# Nanobody substitutions against a DUF424 family protein

The target is a DUF424 family protein from Candidatus Bathyarchaeota archaeon.

Target sequence: MLNNVKTEDKEQAEICIKEWKIGVELIVAICDSELLGRKFSEGKLTIDIKDSFYGNTKASLKYGLERLKKATIANIVGEKIVGAAINEGLILRESVIFINGIPHAQVIR

Starting nanobody, numbered sequentially along the chain: QVQLVESGGRLVQTGGSLRLSCAASGDIFSINIMGWFRQAPGKEREFVAAISRDGSFTYYADSVAGRFTISRDNAKNTVALQMNSLKPEDTAIYYCAAARSVRSGEDSAYWGQGTQVTVSS

In silico complex, binder last:
Amino acid sequence: MLNNVKTEDKEQAEICIKEWKIGVELIVAICDSELLGRKFSEGKLTIDIKDSFYGNTKASLKYGLERLKKATIANIVGEKIVGAAINEGLILRESVIFINGIPHAQVIR
Amino acid sequence: QVQLVESGGRLVQTGGSLRLSCAASGDIFSINIMGWFRQAPGKEREFVAAISRDGSFTYYADSVAGRFTISRDNAKNTVALQMNSLKPEDTAIYYCAAARSVRSGEDSAYWGQGTQVTVSS
């Protein structure tokens, strides 16, 4: 059965997410959907938002936050996911690194 | 099938350094993340460090951050763990691990047999 949700899916498809399980560790990589496939550089800092690491599975911001809560290791990129993670208390604002204005954070619990 | 073989574990003194290596063979192109875990006697296996396929992202447990460095040599298909400023608390069997891409439809991690690191007082 196909998911028949209409134009609202595009608005709810706010992030891309990919996951790995290694023993007890849940590794989650999330980016804002519009950033997938893009590369940003500032000085020596570079972030390449590759499909192979952030995936092409699109999901809502809420879904991404739920998975981020469960992750033991996470890598998140973008104003939407990073901002929401801060608002939820999942990351500290001080742990965010900006590369050409794009926020990035790593979480290890 | 992927096989992981660790090497380099041995006895070292507190404050010393040691380099572990992990060679991967088999169906290696599906591996996106490789890393190191460790297990001390009577404790659960714990995460140490991980590195992405292209080396762009590295992750370290708080207990080793600043002392250990993970690196990857894709030409040799090896992952290394440089361990500096070793403490007795670092004593453990160190396991290499690898994870397949979700796109392969296989979520199973691969594990090496482990290599013993012992840090004496």

All structures and binding effects described here were computed, and none was measured.

## The CDR3 and CDR2 contacts

The first design changed the binder's Ala99 to Val and was far inferior to the starting nanobody by the score. In CDR3, the alanine had rested against the target's Trp20 and Ile22. With valine, no reliable pose emerged, so there were no new contacts to compare. A side chain that branches so close to the backbone may not have fitted there.

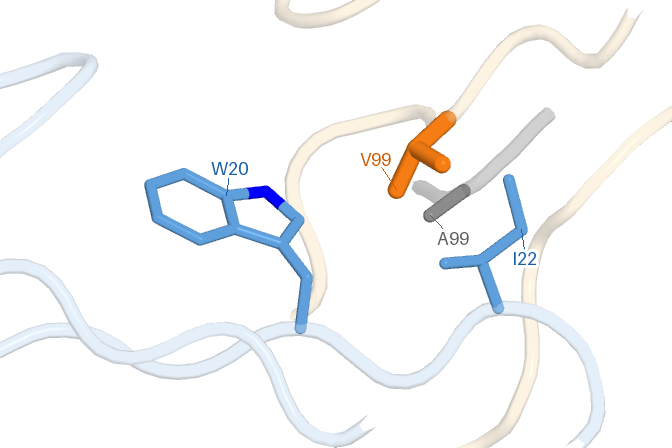
Ala99 to Val beside the target's Trp20 and Ile22, with the old side chain in gray, the new one in orange and target residues in blue. These views use one predicted model apiece and draw its polar contacts as dashes; the text counts only contacts that most of the models share.

Tyr59 to Phe, in the binder's CDR2, was computed to be favorable and became the current lead. The ring kept its contacts with the target's Ile73, Asn75 and Gln106 and also reached Phe53. The tyrosine had shown no hydrogen bond to the target, so removing its hydroxyl probably cost little and let the ring settle against nonpolar neighbors.

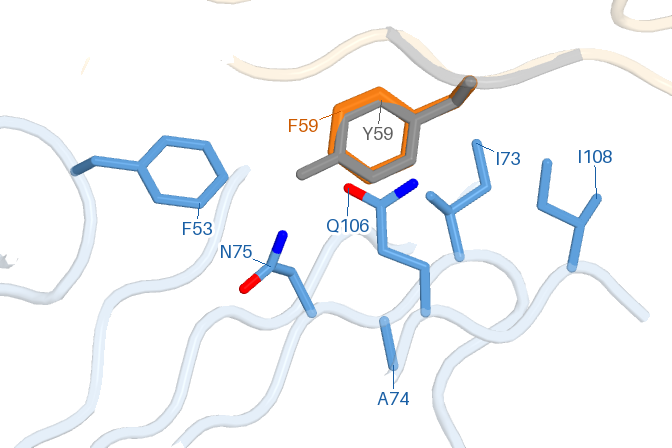
Tyr59 to Phe among the target's Phe53, Ile73, Asn75 and Gln106.

Pairing Asp54 to Val with Arg103 to Trp gave an inferior design by the score, and neither was kept. Valine still touched the target's Lys50 but could not form the aspartate's salt bridge. In CDR3, where the arginine had made no lasting contact, tryptophan lay against the target's Ile17, Lys18, Glu19 and Thr57. The binder's Asn32 also lost its hydrogen bond to the backbone of the target's Ser52. The lost polar interactions may have outweighed the added packing.

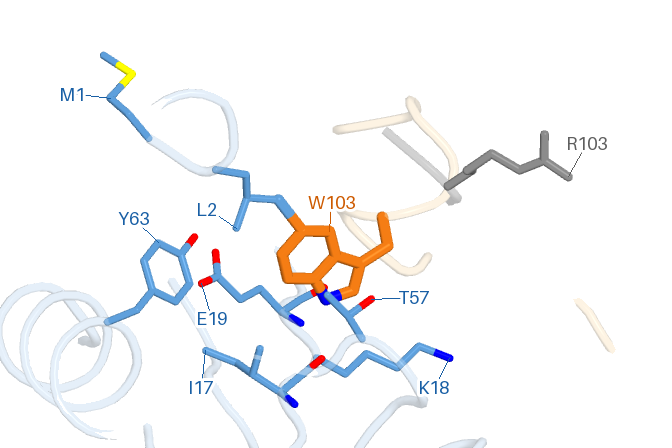
Arg103 to Trp near the target's Ile17, Lys18, Glu19 and Thr57.

## CDR1 and the neighboring loops

Asn32 to Glu together with Ala109 to Ser was superior by the score, and both passed into the current lead. In CDR1, glutamate gave up the hydrogen bond to the target's Ser52 backbone, but formed a salt bridge with Lys18 and a hydrogen bond to Trp20, against which it still packed. Serine sat against the target's Ile22 as alanine had. The new polar contacts were a plausible source of the gain, although neither substitution was tested alone.

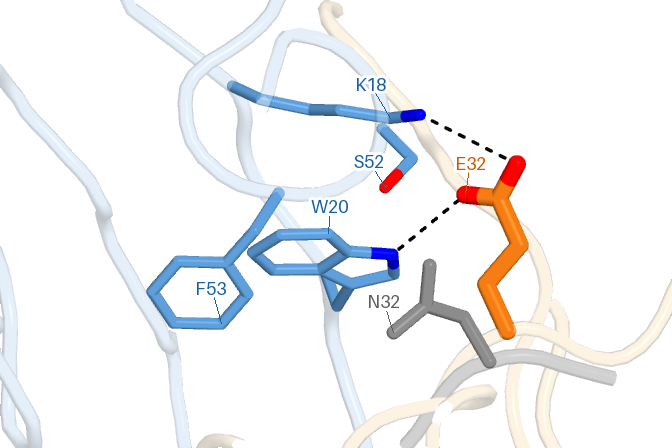
Asn32 to Glu with the target's Lys18, Trp20, Ser52 and Phe53.

Shortening the binder's Ile33 to Val left the score about level, and the current lead kept isoleucine. Valine held the contact with the target's Trp20 and lost the one with Ile22, while the binder's Phe57 regained a contact with the target's Asn75. A slightly smaller branched side chain seemed to be enough here.

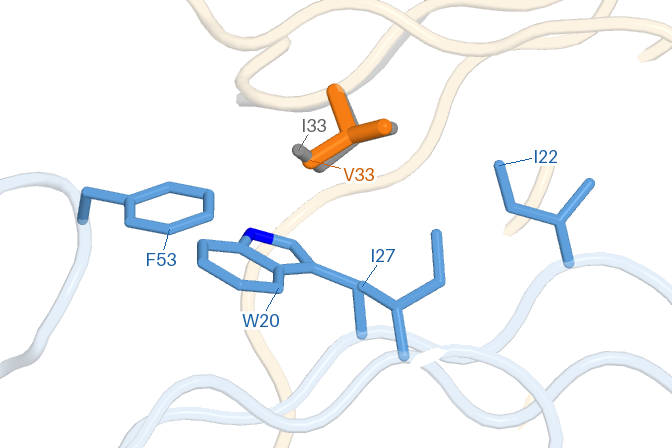
Ile33 to Val beside the target's Trp20, Ile22, Ile27 and Phe53.

Phe59 to Leu was computed to be strongly unfavorable and was dropped. Leucine still touched the target's Ile73 and Gln106 but no longer reached Phe53 or Asn75. The neighboring binder residues changed too: Thr58 lost its backbone hydrogen bond to the target's Gln106, and Phe57 left the target's Tyr54. Hydrophobicity alone was apparently insufficient, and a flat ring may have helped hold this stretch of CDR2 in place.

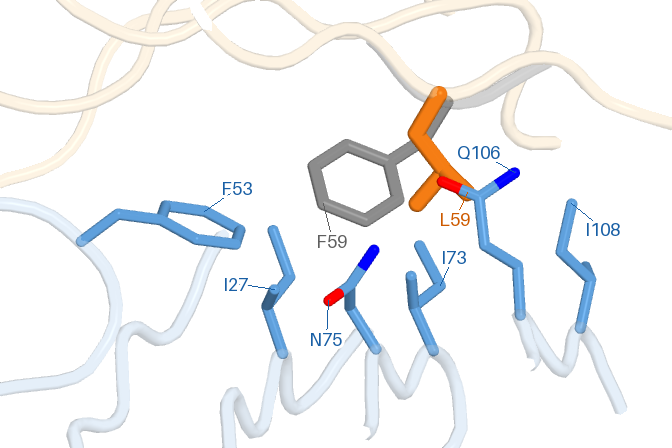
Phe59 to Leu among the target's Phe53, Ile73, Asn75 and Gln106.

Changing the binder's Glu106 to Pro was computed to be roughly neutral and was not adopted. This CDR3 glutamate had only grazed the target's Lys21, and proline made no persistent contact. The position appeared to contribute little to the interface.

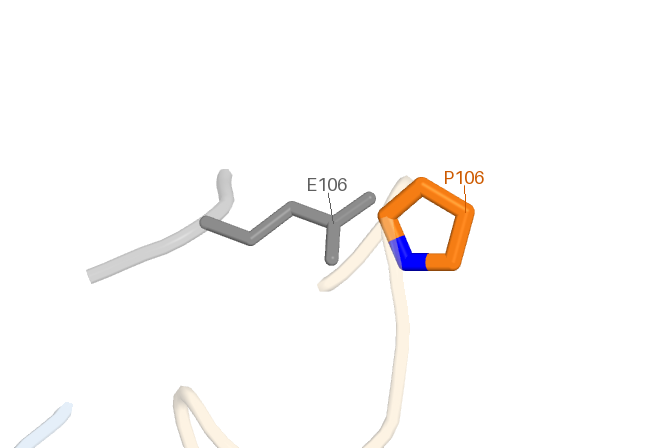
Glu106 to Pro, with the old binder laid onto the new pose and no target residue close enough to be drawn.

The design with Ile33 to Ala was far inferior by the score, so isoleucine stayed. Alanine only brushed the target's Trp20 and Ile22. Elsewhere, the binder's Val102 lost its backbone hydrogen bond with the target's Glu19, and the binder's Ser109 and Trp111 shifted from the target's Ile22 to Gly23. Since valine had been tolerated, a lone methyl group probably left too much space unfilled.

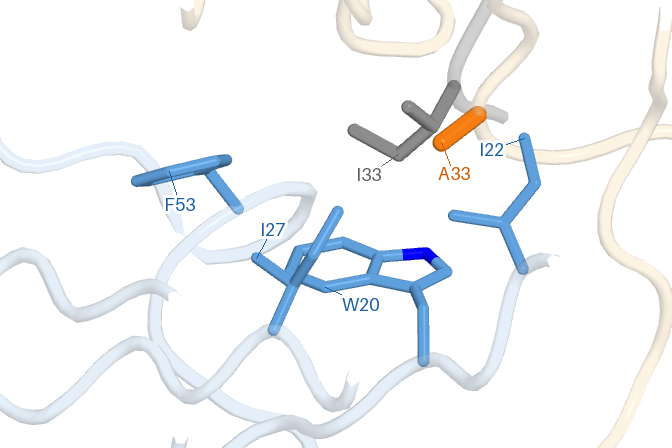
Ile33 to Ala beside the target's Trp20, Ile22, Ile27 and Phe53.

The binder's Ser52 to Asn and Ser108 to Gln were jointly computed to be favorable, and this design became the current lead. Asparagine lay against the target's Phe53 and glutamine grazed Lys21, much as the serines had. The differences were nearby: the binder's Ile33 gained the target's Phe53, and Phe57 gained the target's Asn75 and His104. The binder's Glu32 lost its salt bridge and hydrogen bond, so neither was essential to a good score. Better seating of the loops may explain the gain, which could not be assigned to either substitution.

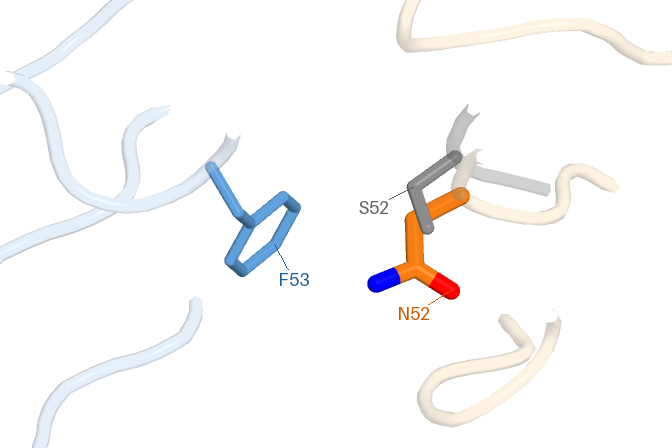
The binder's Ser52 to Asn against the target's Phe53.

## CDR2 and the surface around the target's Phe53

Replacing the binder's Phe57 with Asn proved strongly unfavorable in the computation and was rejected. The ring had spanned the target's Ile47, Phe53, Tyr54, Asn75 and His104. Asparagine retained the Phe53 contact and hydrogen-bonded to Asn75, but lost the rest, and the binder's Asp54 came close to the target's like-charged Asp48. A small polar group seemed a poor exchange for broad packing on this largely aromatic surface.

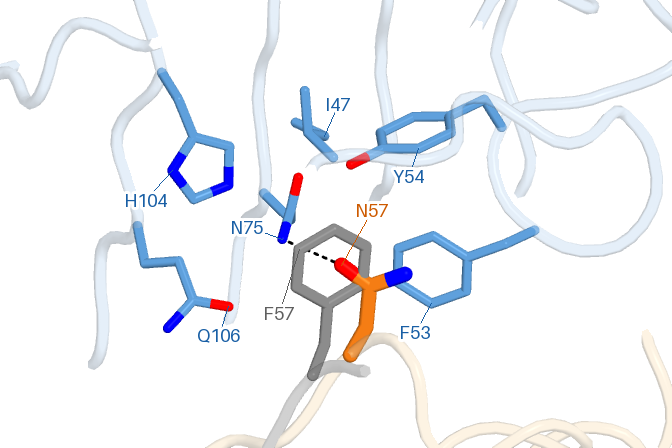
Phe57 to Asn among the target's Ile47, Phe53, Tyr54, Asn75 and His104.

Phe57 to Trp, combined with Arg100 to Thr, was inferior by the score and left the current lead unchanged. Tryptophan packed against the target's Ile27 and Phe53 and hydrogen-bonded to Gln106, leaving most of phenylalanine's partners. The binder's Thr58 lost its backbone bond to Gln106, and Ile33 and Asn52 came away from the target's Phe53, although Glu32 recovered its polar contacts. Position 100 in CDR3 touched the target only lightly with either residue. The larger ring may have displaced its neighbors, but its effect was not isolated.

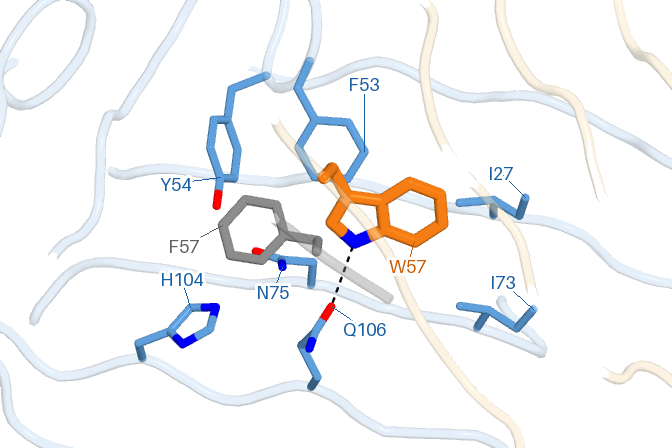
Phe57 to Trp with the target's Ile27, Phe53, Tyr54 and Gln106.

A design carrying Phe57 to Ile and Ser109 to Ile was far inferior by the score and was set aside. At position 57, isoleucine reached only the target's Phe53 and Tyr54. At position 109 it met the target's Ile22, as serine had, while the binder's Ser101 lost its hydrogen bond to the backbone of the target's Glu19. Reduced coverage at position 57 was a likely cause, though extra bulk in CDR3 could also have contributed.

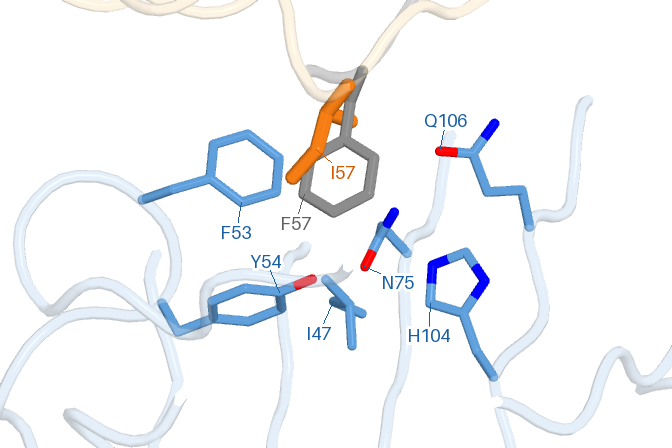
Phe57 to Ile among the target's Ile47, Phe53, Tyr54, Asn75 and His104.

Phe57 to Leu with Phe59 to Leu was computed to be highly unfavorable, and both rings were retained. Leu57 touched only the target's Phe53, and Leu59 only Ile73 and Gln106. The backbone hydrogen bond from the binder's Thr58 disappeared, and its Asp54 again approached the target's Asp48. Leucine at position 59 had already scored poorly alone, so the cost at position 57 could not be separated.

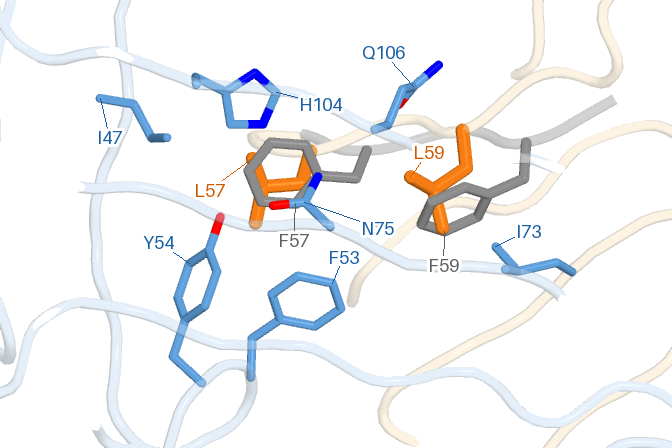
Phe57 to Leu and Phe59 to Leu facing the target's Phe53, Tyr54, Ile73, Asn75 and Gln106.

## The strand around the target's Trp20 and nearby contacts

Ile33 to Leu plus Ser101 to Arg was far inferior by the score and was not carried forward. Leucine kept the target's Trp20 but exchanged Phe53 for Ile27. In CDR3, serine had packed against the target's Lys18 and Trp20 and hydrogen-bonded to the Glu19 backbone. Arginine kept only the Lys18 contact, placing two positive charges together. Repulsion and the missing hydrogen bond were plausible costs, and the binder's Phe57 also lost the target's Ile47 and His104.

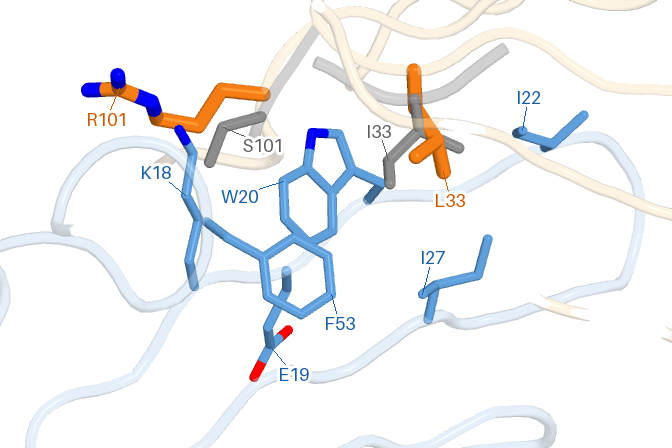
Ser101 to Arg and Ile33 to Leu near the target's Lys18, Glu19, Trp20, Ile27 and Phe53.

The combination of Glu32 to Thr and Asp54 to Glu was computed to be unfavorable, so the current lead stood. Threonine hydrogen-bonded to the target's Trp20 but lost glutamate's packing there and on the target's Ser52. Glu54 touched the target's Lys50 and hydrogen-bonded to its Ser52, without forming the salt bridge. The binder's Ser101 also lost its bond to the target's backbone. Keeping the negative charge had not preserved the ion pair, suggesting that side-chain length mattered at position 54.

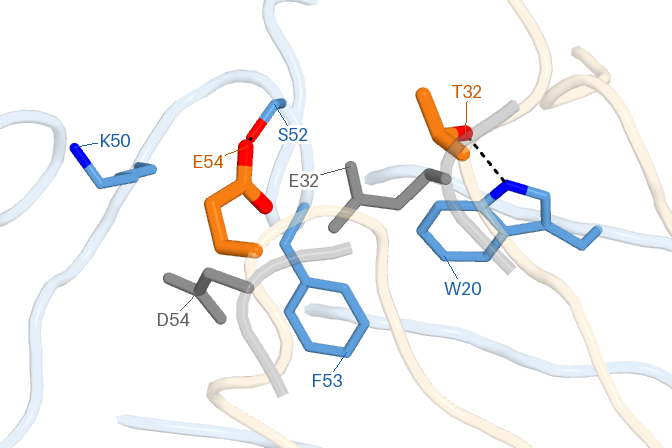
Glu32 to Thr and Asp54 to Glu with the target's Trp20, Lys50, Ser52 and Phe53.

By the score, Glu32 to Gln with Gly105 to Leu was far inferior, and both were discarded. Glutamine stayed on the target's Trp20 but left its Ser52, while leucine merely skimmed the target's Lys21 and Arg67. The binder's Ala99 lost the target's Trp20, and Phe57 lost His104. These modest changes did not fully explain so large a drop, and CDR3 may have depended on glycine's flexibility.

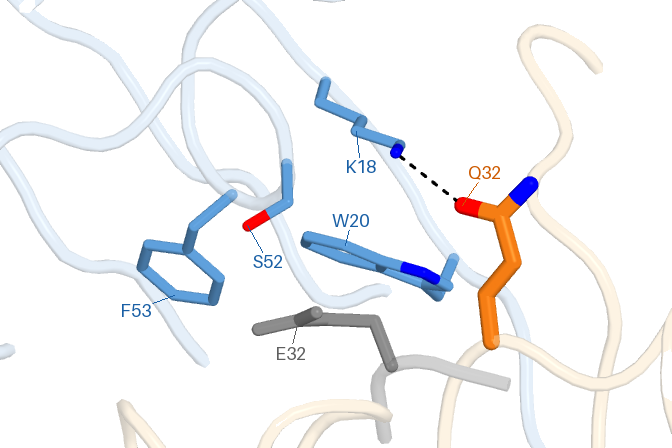
Glu32 to Gln beside the target's Lys18, Trp20, Ser52 and Phe53.

Phe57 to Trp, this time with Ala99 to Pro, was computed to be unfavorable and was not kept. Both new residues retained their predecessors' target contacts, so tryptophan could cover the same surface as phenylalanine. However, the binder's Ser101 lost its contact with the target's Trp20 and its hydrogen bond to the Glu19 backbone. Proline may have altered the path of CDR3, though the two substitutions could not be judged separately.

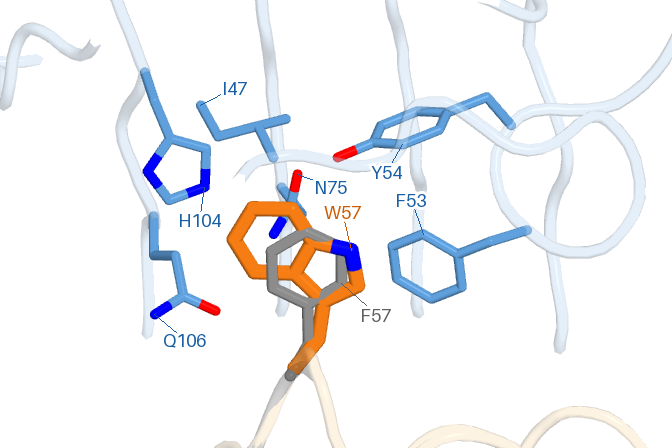
Phe57 to Trp among the target's Ile47, Phe53, Tyr54, Asn75 and His104.

Glu32 to Leu alongside Ser101 to Gln came out far inferior by the score and did not replace the current lead. Leucine kept the target's Trp20 and lost its Ser52. Glutamine, like arginine before it, touched only the target's Lys18 and made no bond to the Glu19 backbone. New contacts elsewhere, including the binder's Val102 on the target's Lys21, did not compensate. The recurrence with a neutral residue suggested that length mattered at position 101, apart from charge.

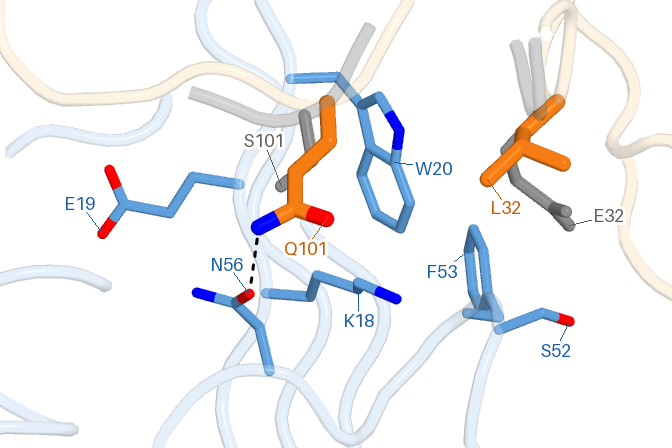
Ser101 to Gln and Glu32 to Leu near the target's Lys18, Glu19, Trp20 and Ser52.

## What this target wants from a binder

The best design carried Asn32 to Glu, Ser52 to Asn, Tyr59 to Phe, Ser108 to Gln and Ala109 to Ser. It was far superior to the starting nanobody by the score, and its interface was predicted with confidence.

Final sequence: QVQLVESGGRLVQTGGSLRLSCAASGDIFSIEIMGWFRQAPGKEREFVAAINRDGSFTFYADSVAGRFTISRDNAKNTVALQMNSLKPEDTAIYYCAAARSVRSGEDQSYWGQGTQVTVSS

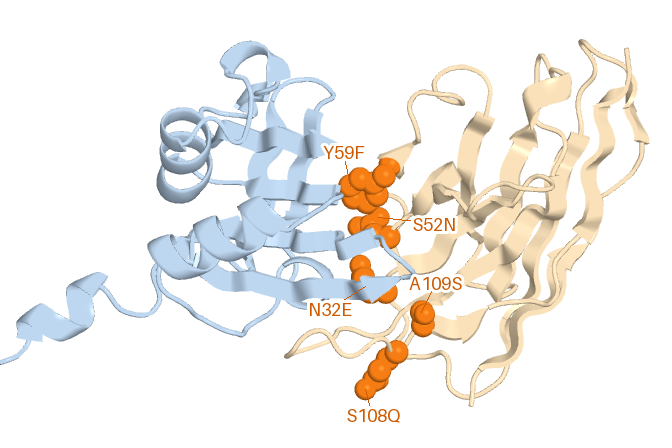
The final complex, with the target in pale blue, the binder in pale orange and the side chains that differ from the start as orange spheres.

The predictions favored phenylalanine at binder positions 57 and 59, covering the target's surface around Phe53, Tyr54, Ile73 and Asn75. Between these rings, Thr58 made a backbone hydrogen bond to the target's Gln106. Designs with an aliphatic or small polar residue in place of either ring scored far lower, and neither design with Trp57 improved on the current lead. The binder's Asp54 was the only residue tried at its position that formed a salt bridge with the target's Lys50.

Against the target's Trp20 and Ile22, the predictions favored isoleucine or valine at binder position 33 and small residues at 99 and 101, with Ser101 and Val102 hydrogen-bonded to the target's Glu19 backbone. The framework's Phe37, Phe47 and Trp111, none of them varied, added packing across the target's Ile22, Glu25 and Ile73. The binder's Glu32, Asn52, Gln108 and Ser109 are reasonable to keep, though each arrived with a second substitution, and position 106 tolerated proline.

The predictions argued most directly against Ala33, Leu59, Asn57 and Val99 in the binder. With less certainty, because those designs carried paired substitutions, they also argued against long side chains at position 101 and against exchanging the Asp54 salt bridge for packing elsewhere.